# Designing a minibinder against a Rho termination factor N-terminal domain-containing protein

The target was the Rho termination factor N-terminal domain-containing protein from an unclassified Idiomarina.

Target sequence, possibly a single domain of the protein: MSETKENIVLAMPARINGKLVPVTDEPVSVSAEVAEQLRAAGAVKEQEQKQRTLNDLKVDELKTIATAKGIEGADGMKKADLVEALEKLEADQ

Starting minibinder sequence: DRARFILIFKDLSEREIEEIERIAEEFFKSLGGDELSPEDARRLARLIRKYLGYRVKIAGNVIIFRR

Predicted complex (target, then binder):
């Protein structure tokens, strides 16, 4: 599945697939290959990437991760709560 | 050897980007698209440096333009 799309927020204007894409706060949907090239060039804002990664996981996956990291009551938590707890735990590291 | 290149405009105004895009579009038009060999990418970089005076860096399939 090599054509998976990713949403990224540009840090600088870029011409992608023949189109000039400006810098906005709105994510741009690009192929995973393009996203990696943009990241390597430093053209992607980091904060949008981190949030999207956790939100892309299924709730069952988030529960497993939270339990492995020692978060109590993870089995009864909603997806949004799991994402917030994991982000908070990463900030303490 | 030919690849689809991404052009990145670092710390440039809209006017400066338009200058580069005018040359780049004519260059791509002569090639039939924006798939470039490494040699083609170097040629575009030389044109931009010569006629507009911007700094140009090539990293893999990415061309970065800056003042």
């Amino acid at each position: 599945m090599s054509e998976t799309k990713e949403n990224i927020v540009l840090a600088m204007p870029a011409r992608i697939n023949g189109k000039l894409v400006p810098v906005t706060d709105e994510p741009v949907s690009v192929s995973a290959e393009v996203a990696e090239q943009l990241r390597a060039a430093g053209a992607v804002k980091e904060q949008e990437q981190k949030q999207r990664t956790l939100n892309d996981l299924k709730v069952d996956e988030l529960k497993t991760i939270a339990t492995a990291k020692g978060i109590e009551g993870a089995d009864g938590m909603k997806k949004a709560d799991l994402v917030e707890a994991l982000e908070k735990l990463e900030a303490d590291q | 050897d030919r690849a689809r290149f991404i052009l990145i405009f670092k710390d440039l105004s809209e006017r400066e980007i338009e200058e580069i895009e005018r040359i780049a579009e004519e260059f791509f038009k002569s090639l039939g698209g924006d798939e470039l060999s490494p040699e083609d990418a170097r040629r575009l970089a030389r044109l931009i440096r010569k006629y507009l005076g911007y700094r140009v860096k090539i990293a893999g399939n990415v061309i970065i333009f800056r003042r």

Every complex described here was modeled, so the structures and binding outcomes are predictions rather than measurements.

## The binder's first and third strands

The first variant combined F9S and V62E and was predicted to weaken binding severely. Binder F9, on the first strand, had made a backbone hydrogen bond with target P13 while its ring lay against P13, A14 and L20. Binder V62, on the third strand, had only grazed target Q37 and A41.

The variant could not be placed reliably on the target, so its new contacts were unknown. Serine removed a large hydrophobic surface and glutamate added a charge, and either could have been responsible. The starting design remained the running best.

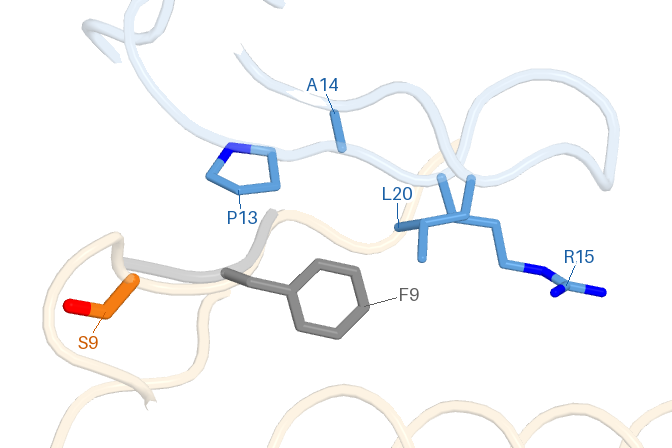
F9S laid onto the earlier design's pose near target P13, A14, R15 and L20, with the old side chain in gray, the new one in orange and target residues in blue. Each close-up shows one of several predicted models, with close polar atoms joined by dashes; the text goes by what most predictions agree on, which may be fewer bonds.

Together, D1S and F9Y were predicted to improve binding. Binder position 1 lay in a loop and had no lasting contact with the target as either residue. Binder Y9 kept the backbone hydrogen bond to target P13 and the packing against P13 and L20, though not A14, while binder E21 gained a contact with L20.

Tyrosine preserves the aromatic ring and adds a hydroxyl, which may suit a partly exposed site. The contacts did not clearly explain the gain, however, and neither mutation was tested alone. Both were carried forward.

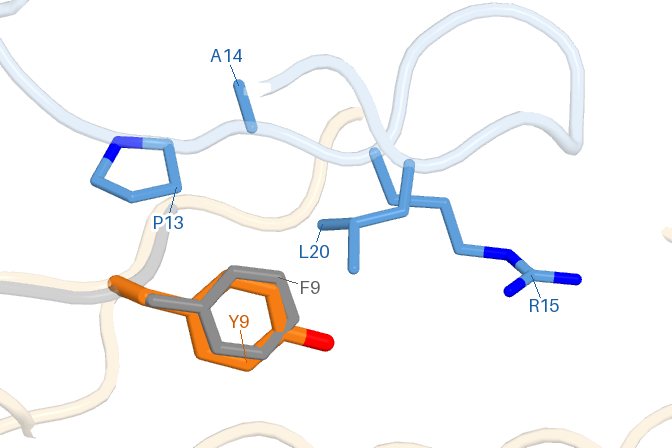
F9Y beside target P13, A14, R15 and L20.

V62Y, made alone, was predicted to strengthen binding. Where valine had scarcely reached the target helix, tyrosine lay against Q37, A40 and A41 and formed a hydrogen bond to the backbone of A40. Binder I6 also gained contact with target L38, binder I64 met target A41, and binder N61 made a backbone hydrogen bond to target Q37. Packing was lost between binder Y9 and target P13, and between binder E21 and target L20.

Alanines leave a helix surface and its backbone relatively accessible, which probably suited a broad ring tipped with a hydrogen bond donor. V62Y joined D1S and F9Y in the running best.

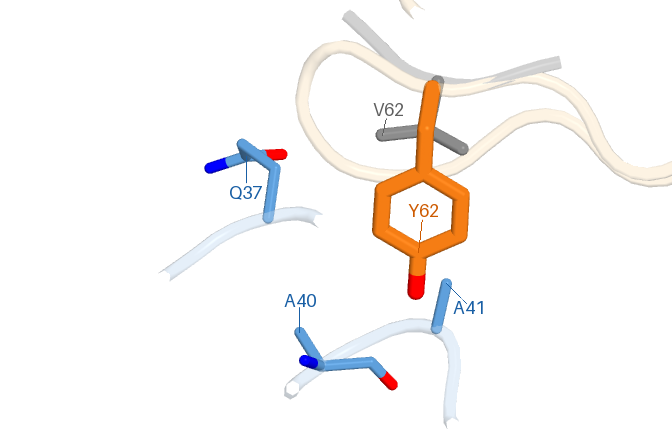
V62Y with target Q37, A40 and A41.

## The target loops at M12 and N17

The pair R4N and K10R was predicted to leave binding about the same. Binder R4, in a loop, had rested against target N17 and hydrogen bonded to it, whereas the shorter asparagine hardly reached it. At binder position 10, arginine lay against target M12 as lysine had, and binder Y9 regained its packing with target P13. From this pair alone, two neutral mutations could not be told apart from two that canceled. Neither was kept.

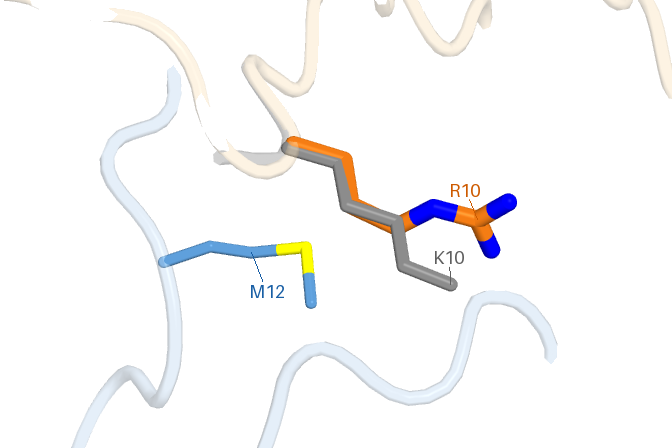
K10R next to target M12.

On its own, R4N was predicted to be tolerated. The hydrogen bond and packing with target N17 again gave way to a glancing contact, this time with no second mutation to compensate. The interaction therefore seemed to contribute little, as is common for polar contacts that water can replace. The running best kept R4.

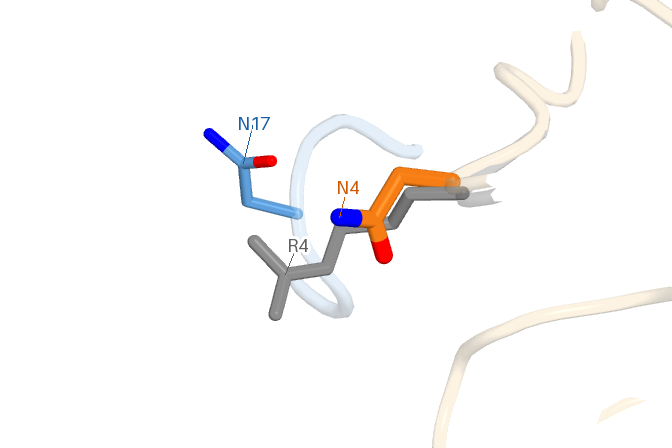
R4N next to target N17.

K10R alone was likewise predicted to make no appreciable difference. Both side chains packed against target M12, and both offer a run of methylene groups ending in a positive charge, which probably made them interchangeable here. The two single variants thus argued against any hidden trade-off in the pair. K10 was retained.

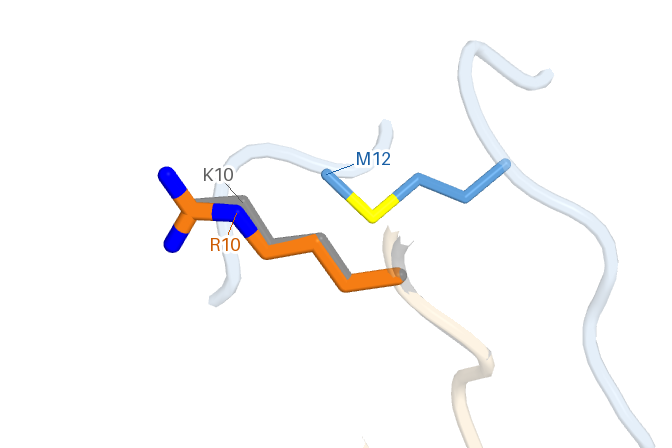
The single mutation K10R with target M12.

## The target helix and the surface around R15

Y62E was predicted to impair binding. Glutamate still touched target Q37, but it lacked the tyrosine's packing against A40 and A41 and its hydrogen bond to the A40 backbone. The bond from binder N61 to target Q37 and the contact of binder I64 with target A41 also disappeared, although binder Y9 recovered its packing with target P13.

Much of what had arrived with Y62 thus left with it. This suggested that the ring helped seat its neighbors against the helix in a way that a flexible, charged side chain could not. The tyrosine stayed.

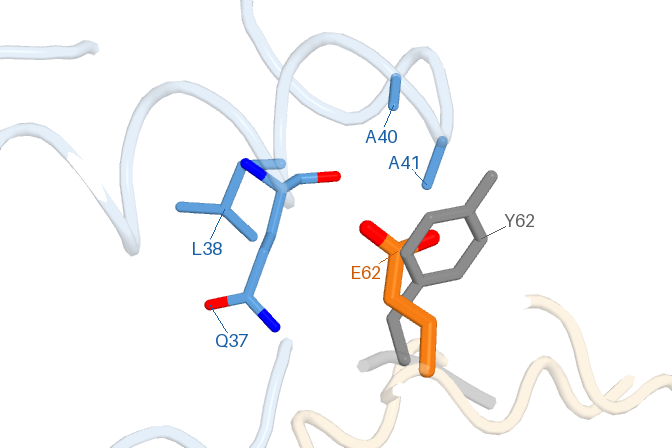
Y62E with target Q37, L38, A40 and A41.

The conservative mutation D34E was predicted to be neutral for binding. Binder D34, in a loop, had only brushed target N17 and G18. Longer by one methylene group, glutamate formed a salt bridge with target R15 and a hydrogen bond to the backbone of G18.

These additions may have been worth little because R15 already had two acidic partners, binder E21 and E25. Fixing a flexible side chain in place and stripping away its water also carry a cost. The mutation was not adopted.

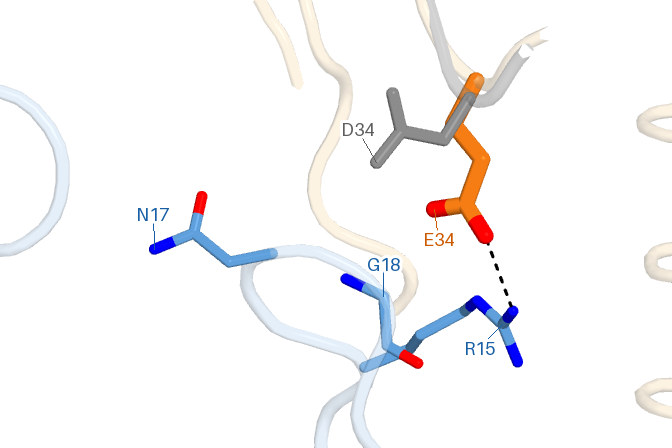
D34E near target R15, N17 and G18.

A variant carrying Y9A and F28V was predicted to be highly damaging. Binder Y9 had bonded to the backbone of target P13 and covered L20, while F28, on the binder's first helix, had lain against target R15. No dependable bound arrangement emerged with the smaller residues.

As with F9S, removing the ring at position 9 coincided with a large loss. That hinted at a need for an aromatic residue, but each time a second mutation could have shared the blame. The running best was unchanged.

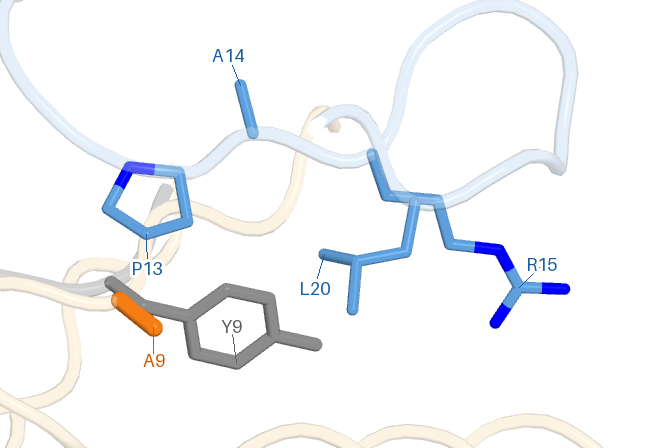
Y9A with target P13, A14, R15 and L20.

F5Q with E21D was predicted to weaken binding. Binder position 5 made only marginal contact with target R15 before and after, and D21 preserved both the packing and the salt bridge that E21 had made with it. The losses lay elsewhere: binder E25 no longer paired with R15, and binder I64 left target A41.

A shorter acid might have shifted the arginine, or losing the phenylalanine might have disturbed the binder's own packing. The variant did not separate these possibilities and was set aside.

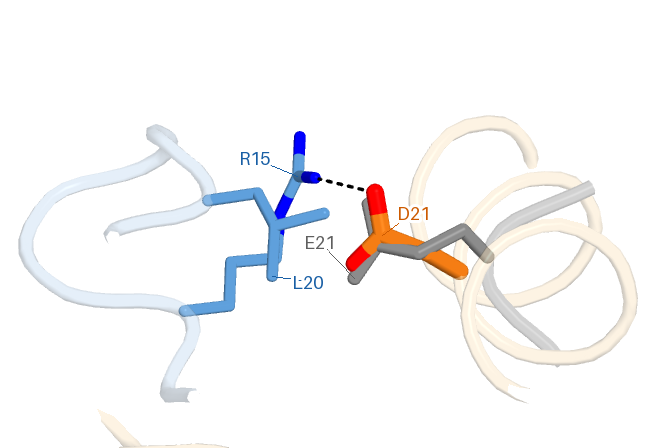
E21D with target R15 and L20.

## The first strand and the neighboring binder helix

The single mutation I8K was predicted to impair binding severely. Binder I8 had nestled among target M12, L38 and A43, all nonpolar, and with lysine there the complex could not be modeled with confidence. The likely reason was that this pocket offered nothing to offset the cost of burying a charge. Lysine also lacks the branched shape that suits isoleucine to a strand. I8 was retained.

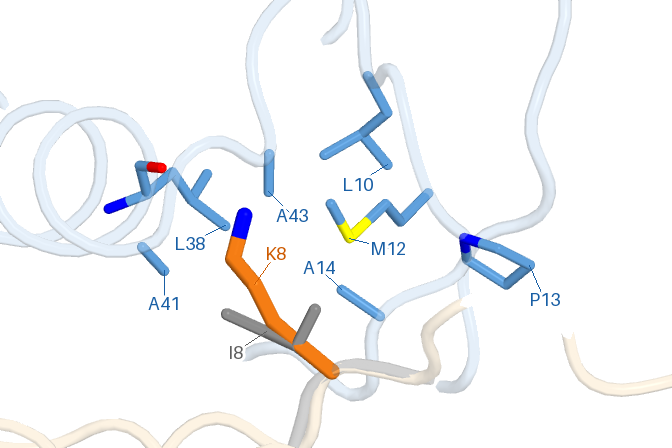
I8K laid onto the earlier design's pose among target L10, M12, P13, A14, L38, A41 and A43.

One position earlier, L7K was also predicted to weaken binding greatly. Binder L7 had made a backbone hydrogen bond with target R15 and packed against it. Lysine kept both interactions but brought its positive charge close to that of the arginine. Binder F28 lost its contact with R15, and binder N61 lost its bond to target Q37.

Charge repulsion was a plausible cause, and an intact backbone bond was evidently not enough to preserve predicted binding. The running best kept L7.

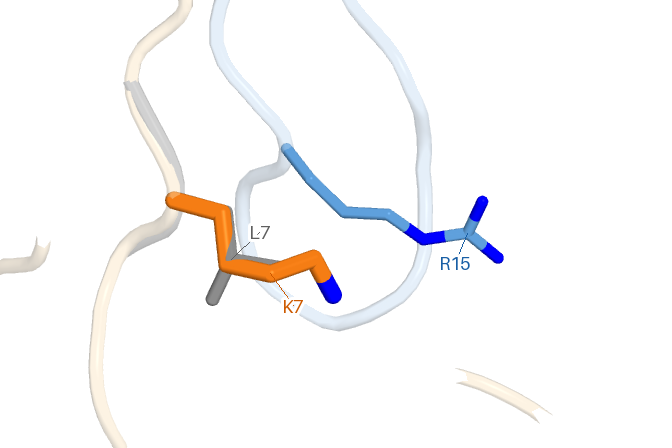
L7K beside target R15.

Combining F28R and D34H was predicted to be damaging. The packing of binder F28 against target R15 was replaced by a close approach of two positive charges, and the salt bridge from binder E25 to R15 was lost. Binder H34 made no persistent target contact, where aspartate had made only faint ones, and binder E21 gained a contact with target L20.

The result echoed L7K in suggesting that positive charge was unwelcome near R15, although D34H could have contributed. Neither mutation was carried forward.

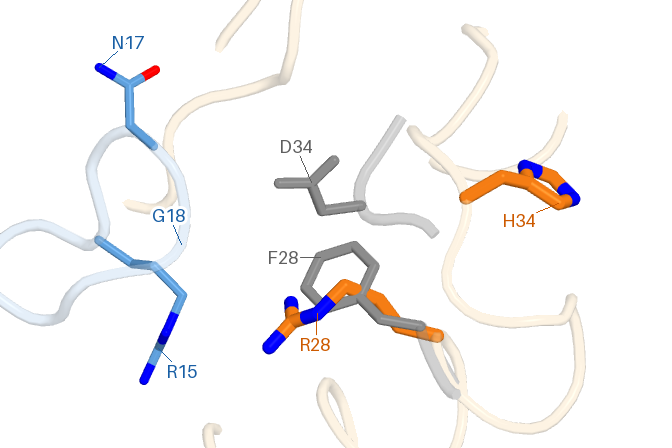
F28R and D34H with target R15, N17 and G18.

L7T and E21D together were predicted to impair binding by a wide margin. Both binder positions kept their polar interactions with target R15, the backbone hydrogen bond at 7 and the salt bridge at 21, but neither still packed against it. Contacts shifted across the interface: binder R4, I6 and Y62 lost packing with target N17, V34 and Q37, respectively, while binder R4, I8 and Y9 gained contacts with target Q37, A41 and P13.

No positive charge had been added, so the loss suggested that R15 also needed nonpolar cover along its side chain. The share due to each mutation was unresolved, and the variant was dropped.

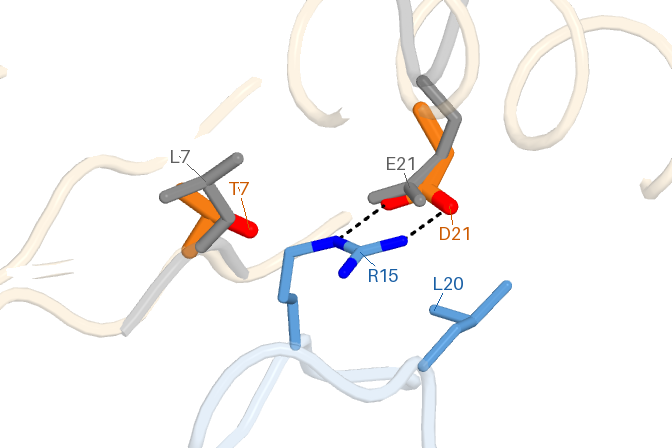
L7T and E21D with target R15 and L20.

E21S was predicted to be tolerated, with binding essentially unchanged. Serine gave up both the packing and the salt bridge with target R15 and made no regular contact of its own. Binder D34, however, now formed a salt bridge with R15, and binder Y9 gained packing against target P13 and A14.

Another acid had apparently stood in for E21. Because glutamate was dispensable here, the losses in the two E21D variants could not simply be blamed on a shorter side chain at this position. The running best kept E21.

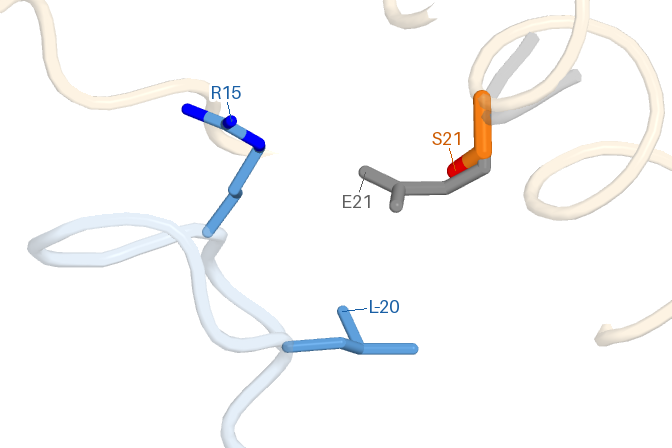
E21S with target R15 and L20.

The variant with Y9F and K10M was predicted to weaken binding. Binder F9 kept the backbone hydrogen bond to target P13 and packed against P13 and A14 as well as L20, while binder M10 touched target M12 as lysine had. These contacts did not account for the loss. A preference for tyrosine would agree with the earlier F9Y variant, but removing the charge at position 10 could also have mattered. Neither mutation was kept.

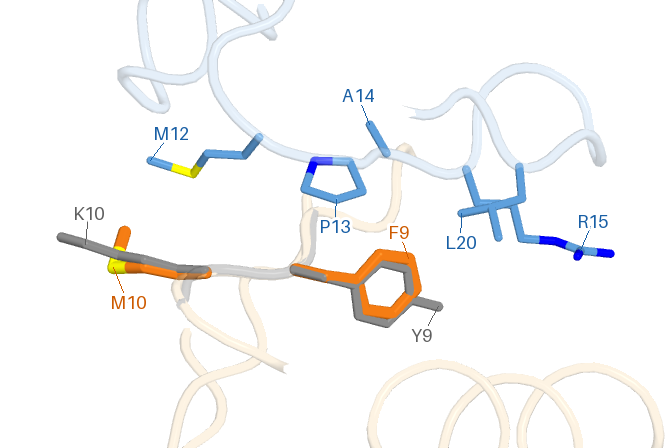
Y9F and K10M with target M12, P13, A14, R15 and L20.

## The interface as a whole

The best design overall carried D1S, F9Y and V62Y. It was predicted to bind far better than the starting design, and its interface was modeled with confidence.

Final minibinder sequence: SRARFILIYKDLSEREIEEIERIAEEFFKSLGGDELSPEDARRLARLIRKYLGYRVKIAGNYIIFRR

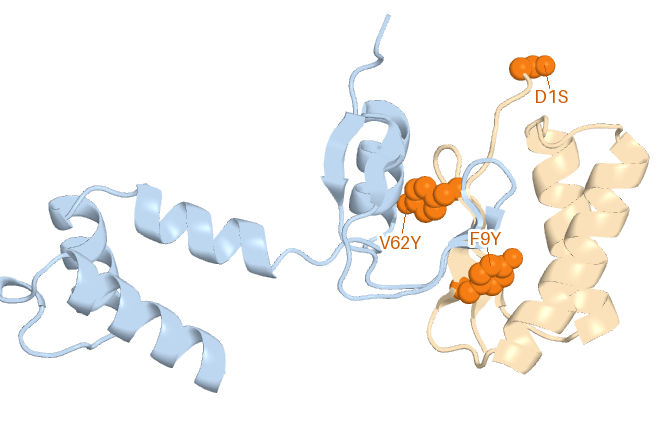
The whole final complex, with the target in pale blue, the binder in pale orange and the side chains that differ from the start as orange spheres.

The predictions favored a binder strand whose positions 7 and 9 paired with the backbone of target R15 and P13. Along it, they favored leucine at 7 against R15 and isoleucine at 8 among target M12, L38 and A43. An aromatic residue at 9, possibly best as tyrosine, was also favored, though only paired mutations supported this. Against the target helix, tyrosine at binder position 62 gave the clearest predicted gain. Binder I6, I17 and I64 supplied further nonpolar packing and N61 a backbone bond, but these were never varied.

Around target R15, the favored models combined nonpolar cover from binder L7 and F28 with acidic partners, E25 and either E21 or D34. Binder positions 4, 10, 21 and 34 each tolerated a substitution, and an extra salt bridge brought no predicted benefit. The predictions argued against placing charge in the pocket around binder position 8, putting positive side chains beside target R15, and trading the large packing residues at binder positions 7, 9, 28 and 62 for small or charged ones.